# An antibody Fv against the TipAS antibiotic-recognition domain

The binder covers a mostly helical surface of a bacterial TipAS antibiotic-recognition domain-containing protein, where aromatic and aliphatic side chains lie beside a charged stretch.

Target: YDTWKALDAELRQRLEAAVQAGILPEGAEGRALCELHRRWLAMTTPGMDPDKHRGIAELYVLDERFTQYYDRTVPGCARFLRDAVAR

Starting Fv: VH: EVQLVESGGGLVKPGGSLRLSCAASGFTFSSNFMNWVRQAPGKGLEWVGRIVPKGHILPTDYAAPVKGRFTISRDDSKNTLYLQMNSLKSEDTAVYYCTTDLYTKGRTIYFAYWGQGTLVTVSS VL: QSVLTQPPSVSGAPGQRVTISCTGSSSNSDLDFPVYWYQQLPGTAPKLIIYGNSNRRSGVPDRFSASKSGPSASLAITGLQAEDEADYYCQSLDQILPGLEVFGTGTKVTVL

All structures here are computer models, and every effect on binding is predicted from them rather than measured. Numbering is sequential along each chain; H: and L: mark the binder's heavy and light chains, and target residues have no prefix. Each trial mutates the parent, the best design so far, and only improvements are carried forward.

## Trial 1: L:S27->V/L:P98->L

Q: Suppose L:S27->V/L:P98->L is introduced. What happens to binding?

A: It is predicted to weaken. In CDR-L3, L:P98 rests against L41 and I56, whereas leucine meets W40 and F66. Losing proline's fit may be the cost, though L:S27->V, without steady contact before or after, could contribute.

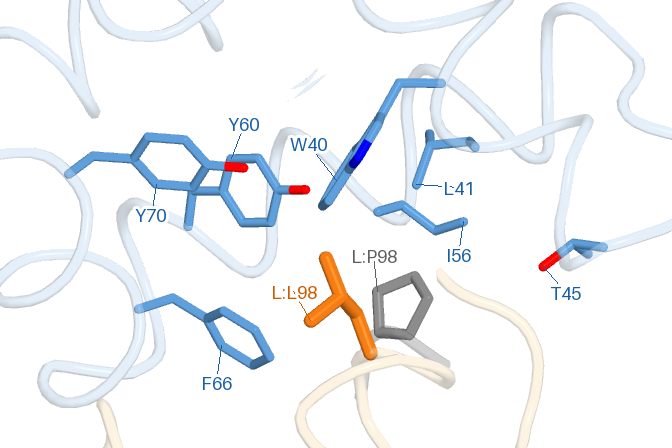
L:P98->L near W40, L41, I56 and F66, with the old side chain gray, the new one orange and target residues blue. These views use one predicted model apiece and draw its polar contacts as dashes; some don't hold up in repeat predictions, and the text doesn't count them.

## Trial 2: H:L58->I/H:Y110->K

Q: How would H:L58->I/H:Y110->K change the interaction?

A: The models say it weakens. In CDR-H3, H:Y110 hydrogen-bonds to D63 and the E64 backbone; lysine loses both bonds and brings positive charge beside R65. That probably outweighs the isoleucine's added contacts with E58 and L62.

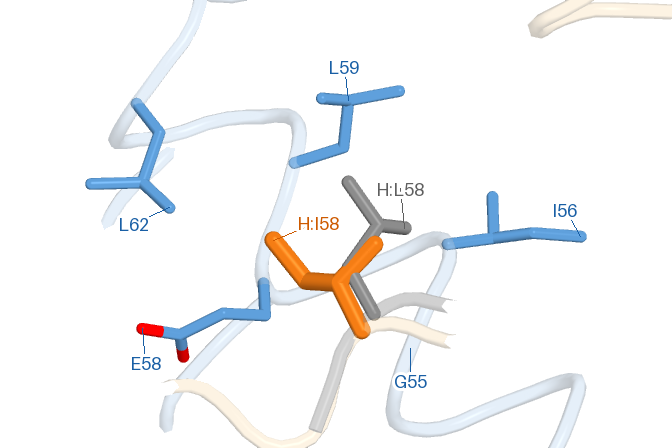
H:L58->I beside G55, E58, L59 and L62.

## Trial 3: L:F33->E

Q: How does L:F33->E alter the interaction?

A: The predicted interaction is greatly diminished. This CDR-L1 ring lies against R65, F66 and Y69, a largely aromatic patch that probably suits a carboxylate poorly. The variant cannot be placed reliably, so its contacts are unknown.

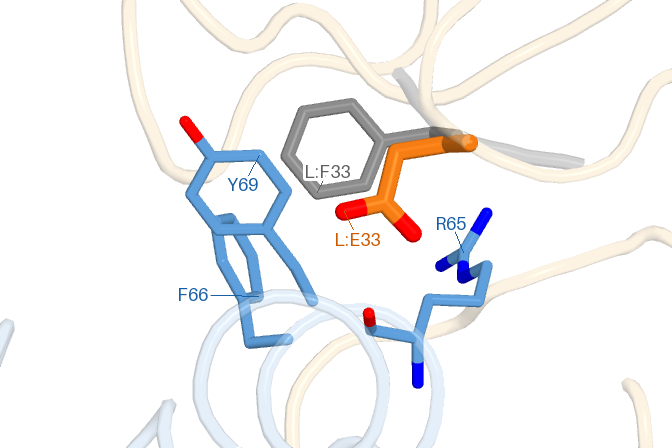
L:F33->E near R65, F66 and Y69, with the variant laid onto the parent's pose.

## Trial 4: H:P59->Q/H:G106->K

Q: Suppose the binder receives H:P59->Q/H:G106->K. What follows?

A: Binding is expected to improve, and this becomes the parent. The proline only grazes G55, and the glycine E64; neither replacement makes steady contact. The contacts do not explain the gain, and neither mutation can be credited alone.

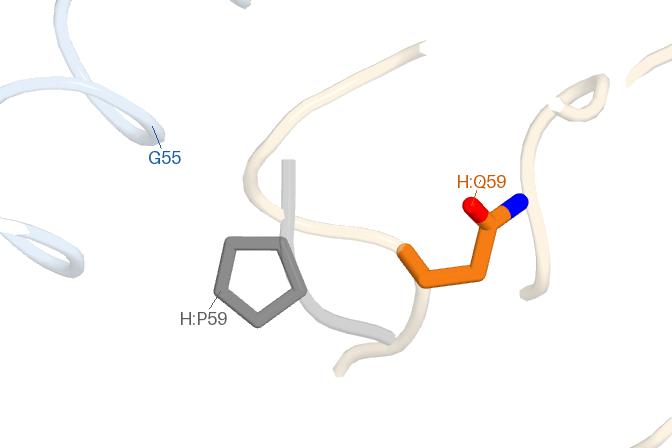
H:P59->Q near the target's G55.

## Trial 5: H:Y110->I/L:L93->E

Q: How would H:Y110->I/L:L93->E change binding?

A: Predicted binding weakens sharply, and no dependable pose emerges. The tyrosine's hydrogen-bonding group goes, while a charge replaces the leucine that lies against R65 and F66. Both changes may hurt.

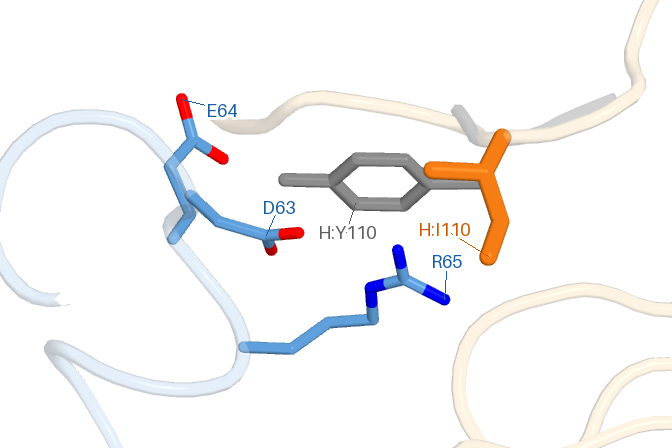
H:Y110->I near D63, E64 and R65, with the variant overlaid on the parent's pose.

## Trial 6: H:Y110->I

Q: How does H:Y110->I alone alter the interaction?

A: The modelled interaction is diminished. Isoleucine still touches R65 but cannot hydrogen-bond to D63 or E64. The loss is smaller than in trial 5, suggesting that L:L93->E adds harm there.

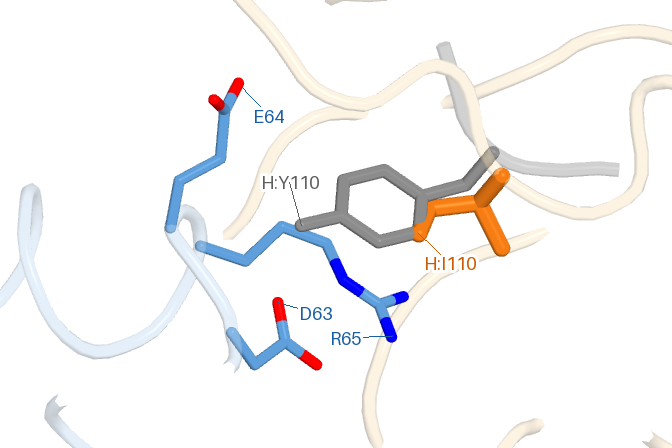
H:Y110->I beside D63, E64 and R65.

## Trial 7: H:Y110->F/L:S26->A

Q: Suppose H:Y110->F/L:S26->A is made. What happens?

A: Little change is predicted, and the parent stays. Phenylalanine loses the hydrogen bonds yet lies along D63, E64 and R65, while the alanine merely brushes Y1. The ring may therefore matter more than its hydroxyl.

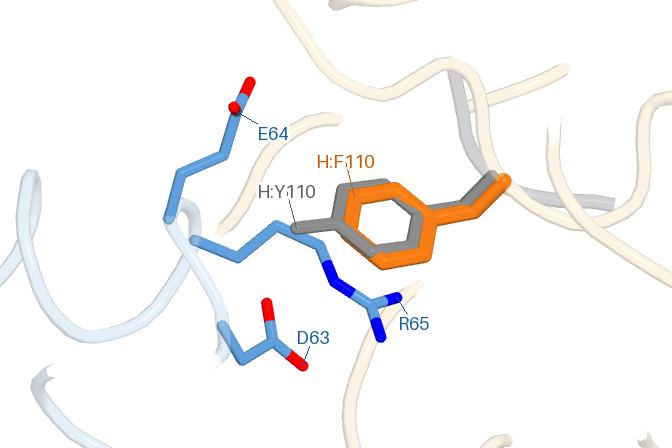
H:Y110->F beside D63, E64 and R65.

## Trial 8: H:Y110->N/L:S29->I

Q: How would H:Y110->N/L:S29->I change the interaction?

A: It is expected to weaken. Asparagine hydrogen-bonds to R65 but gives up D63 and E64, and isoleucine loses serine's hydrogen bond to Y1. Either loss could outweigh the new contact between L:I96 and W4.

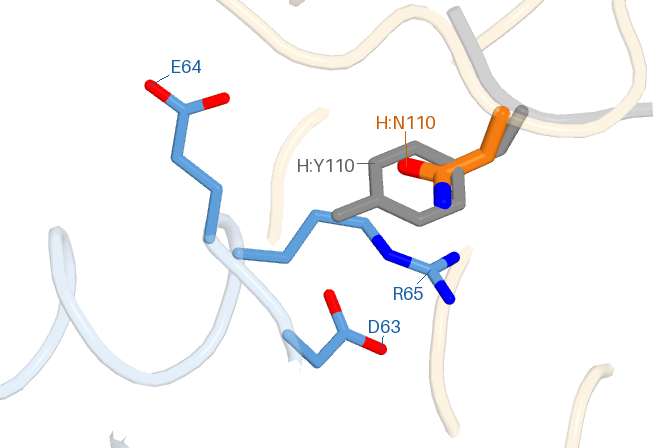
H:Y110->N beside D63, E64 and R65.

## Trial 9: H:R50->V

Q: How does H:R50->V alter the interaction?

A: The predicted interaction is essentially unaltered, so the parent stays. Valine removes a CDR-H2 positive charge near R65 but makes no steady contact. Relieving that repulsion apparently brings no net benefit.

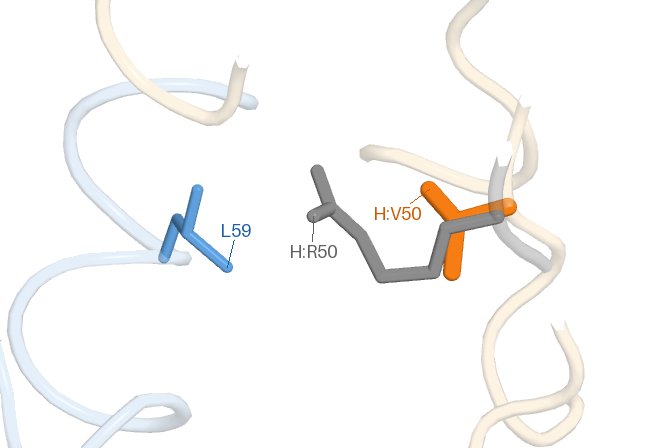
H:R50->V near L59.

## Trial 10: H:F33->G/H:Y110->G

Q: Suppose H:F33->G/H:Y110->G is introduced. How does binding fare?

A: It is predicted to weaken greatly. The glycines lose H:F33's packing against L59 and L62 and all of H:Y110's contacts, and H:T108 loses a hydrogen bond to E64. New contacts from H:Y103 and L:Y36 apparently cannot replace the missing rings.

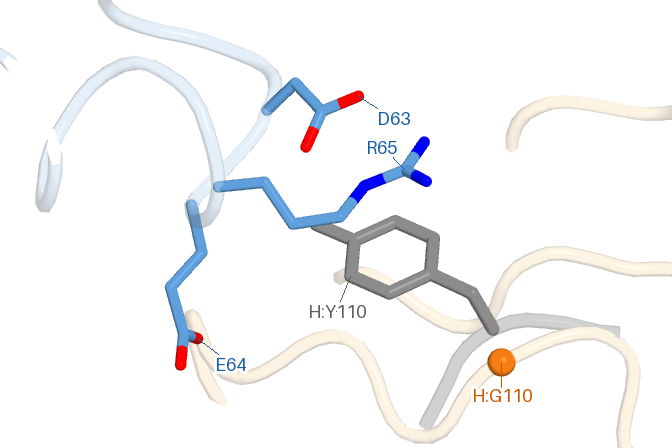
H:Y110->G beside D63, E64 and R65.

## Trial 11: L:L97->I

Q: How would L:L97->I change the interaction?

A: The models say it strengthens, and this becomes the parent. Both side chains touch T44, but neighbouring L:P98 now reaches W40 and F66 as well as L41 and I56. Isoleucine, branched closer to the backbone, may settle the loop into this hydrophobic patch.

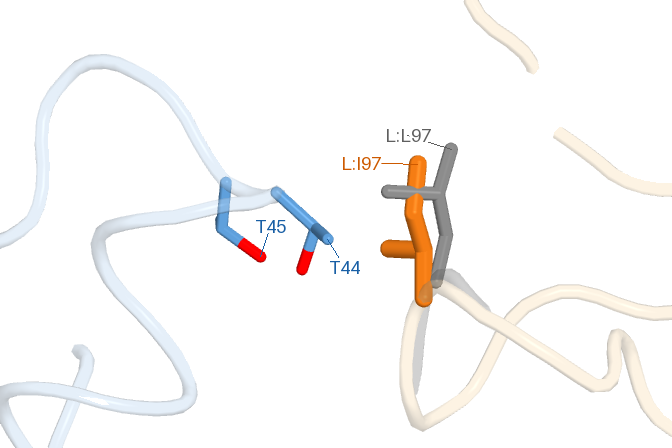
L:L97->I beside T44 and T45.

## Trial 12: L:P34->W

Q: How does L:P34->W alter the interaction?

A: The computed interaction is diminished. Tryptophan keeps proline's R65 contact and adds E64 and Q68, but H:I57 and H:L58 leave G55, and H:I57 loses its backbone hydrogen bond to E58. The bulk may shift the binder unfavorably, despite a new salt bridge from H:D61 to K52.

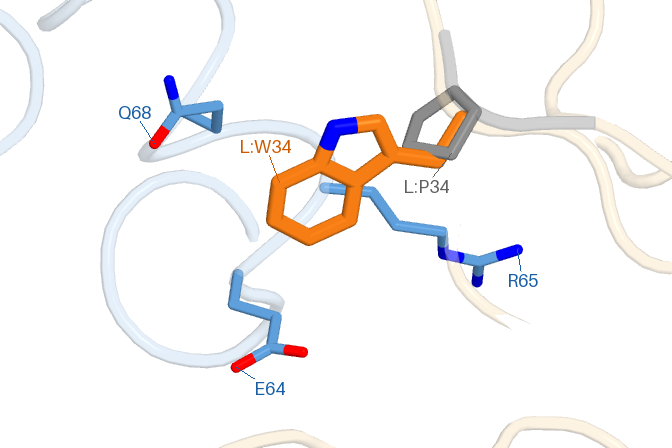
L:P34->W beside E64, R65 and Q68.

## Trial 13: H:Y110->R/L:P98->E

Q: Suppose the binder carries H:Y110->R/L:P98->E. What happens?

A: Binding is expected to weaken. Arginine forms a salt bridge with D63 but sits near positive R65 and loses tyrosine's bond to E64. Glutamate hydrogen-bonds to Y60 but loses proline's contacts with I56 and F66. Either charge may cost more than it earns.

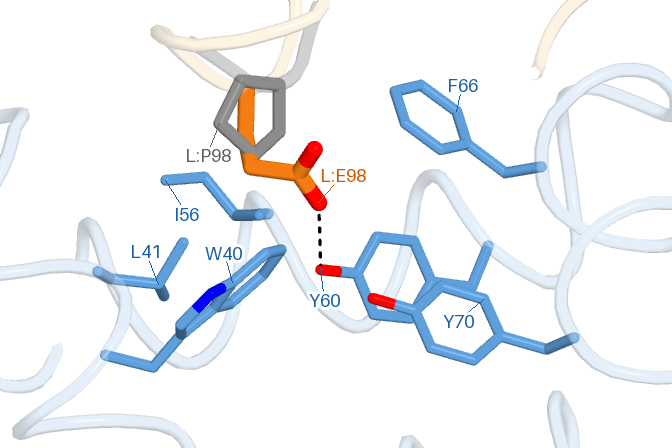
L:P98->E among W40, L41, I56, Y60 and F66.

## Trial 14: H:T108->S/L:G99->E

Q: How would H:T108->S/L:G99->E change binding?

A: Predicted binding weakens. Serine keeps a hydroxyl yet loses threonine's hydrogen bonds to E64. Glutamate presses on I56 where glycine only skims L59 and F66, and H:H56 and H:I57 lose contacts with E58. Either mutation could be responsible.

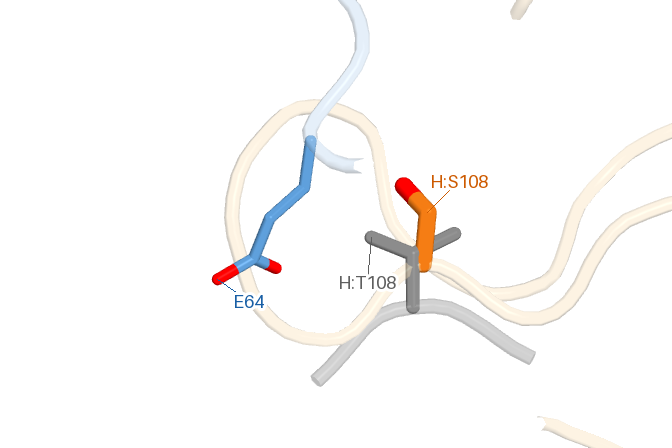
H:T108->S beside E64.

## Trial 15: H:I57->T/L:P98->F

Q: How does H:I57->T/L:P98->F alter the interaction?

A: The modelled interaction is about the same, and the parent stays. Threonine adds a hydrogen bond to E58, while phenylalanine trades I56 for Y60, Y69 and Y70. The patch seems to accommodate a ring, but extra contacts need not bring a gain.

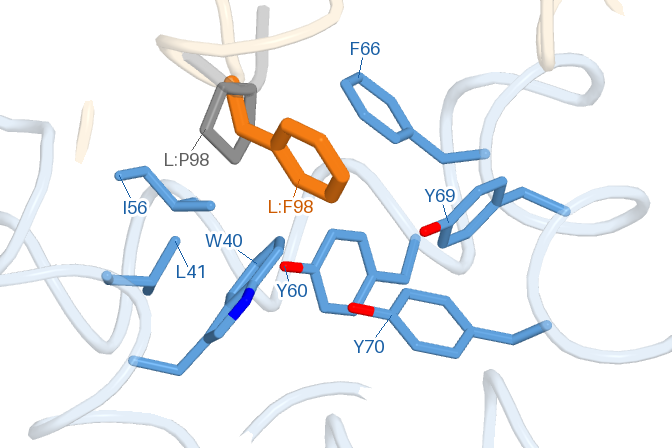
L:P98->F among W40, I56, Y60, F66, Y69 and Y70.

## Trial 16: H:G55->F

Q: Suppose H:G55->F is introduced. What follows?

A: Binding is predicted to weaken. Glycine hardly reaches E58, and phenylalanine finds no steady partner. H:I57 and H:L58 leave the target's G55, and H:I57's backbone bond to E58 goes, suggesting that glycine helps shape CDR-H2.

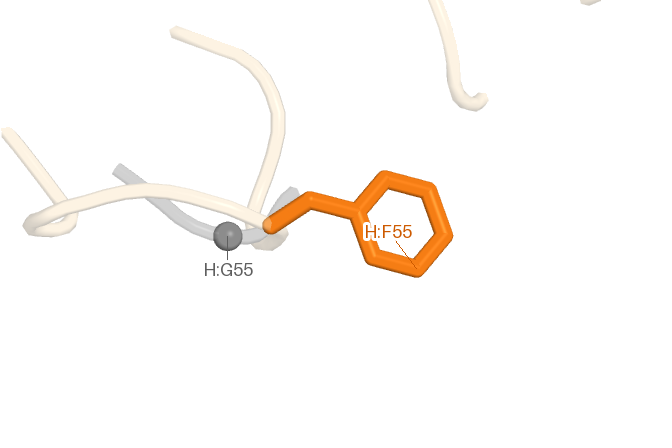
H:G55->F, with no target residue close enough to draw.

## Trial 17: H:R50->Q

Q: How would H:R50->Q change the interaction?

A: It is expected to weaken. Glutamine removes the charge near R65 without making steady contact; nearby packing shifts, and H:F33 leaves L59. Since valine is tolerated in an earlier parent, that rearrangement is a likelier cause than the lost charge.

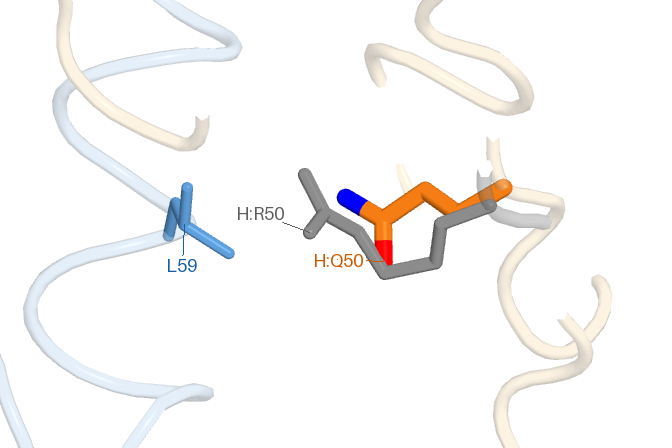
H:R50->Q near L59.

## Trial 18: L:N28->P

Q: How does L:N28->P alter the interaction?

A: The predicted interaction is essentially unaltered, and the parent stays. Asparagine has no steady contact and proline only brushes Y1, which suggests a peripheral position.

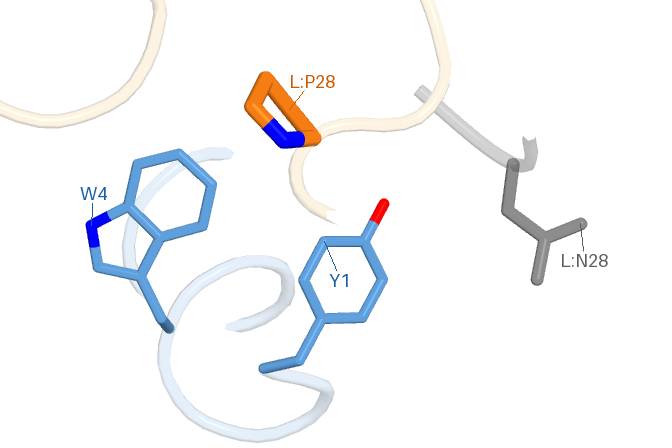
L:N28->P near Y1 and W4, with the parent laid onto the new pose.

## What this target wants

The best design comes from trial 11, carries H:P59->Q/H:G106->K/L:L97->I, and is predicted to bind far better than the start.

Final Fv: VH: EVQLVESGGGLVKPGGSLRLSCAASGFTFSSNFMNWVRQAPGKGLEWVGRIVPKGHILQTDYAAPVKGRFTISRDDSKNTLYLQMNSLKSEDTAVYYCTTDLYTKKRTIYFAYWGQGTLVTVSS VL: QSVLTQPPSVSGAPGQRVTISCTGSSSNSDLDFPVYWYQQLPGTAPKLIIYGNSNRRSGVPDRFSASKSGPSASLAITGLQAEDEADYYCQSLDQIIPGLEVFGTGTKVTVL

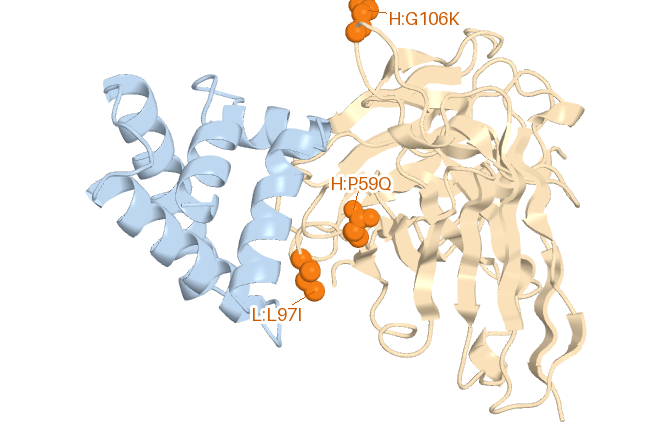
The final complex, with the target pale blue, the binder pale orange and side chains that differ from the start as orange spheres.

The predictions favor an aromatic ring at H:110 along D63 to R65, with H:T108 hydrogen-bonding to E64. They favor nonpolar side chains at L:33 and L:93 against R65 and F66, and isoleucine at L:97 beside a proline, or perhaps phenylalanine, at L:98 in the patch around W40. They also favor keeping H:F33 against L59 and L62, glycine at H:55 with CDR-H2 seated along R54 to E58, and the pair H:Q59 and H:K106, whose benefit is unexplained.

They argue against new charges in the hydrophobic patches, nonaromatic residues at H:110, glutamine at H:50, and bulky rings at L:34 or H:55.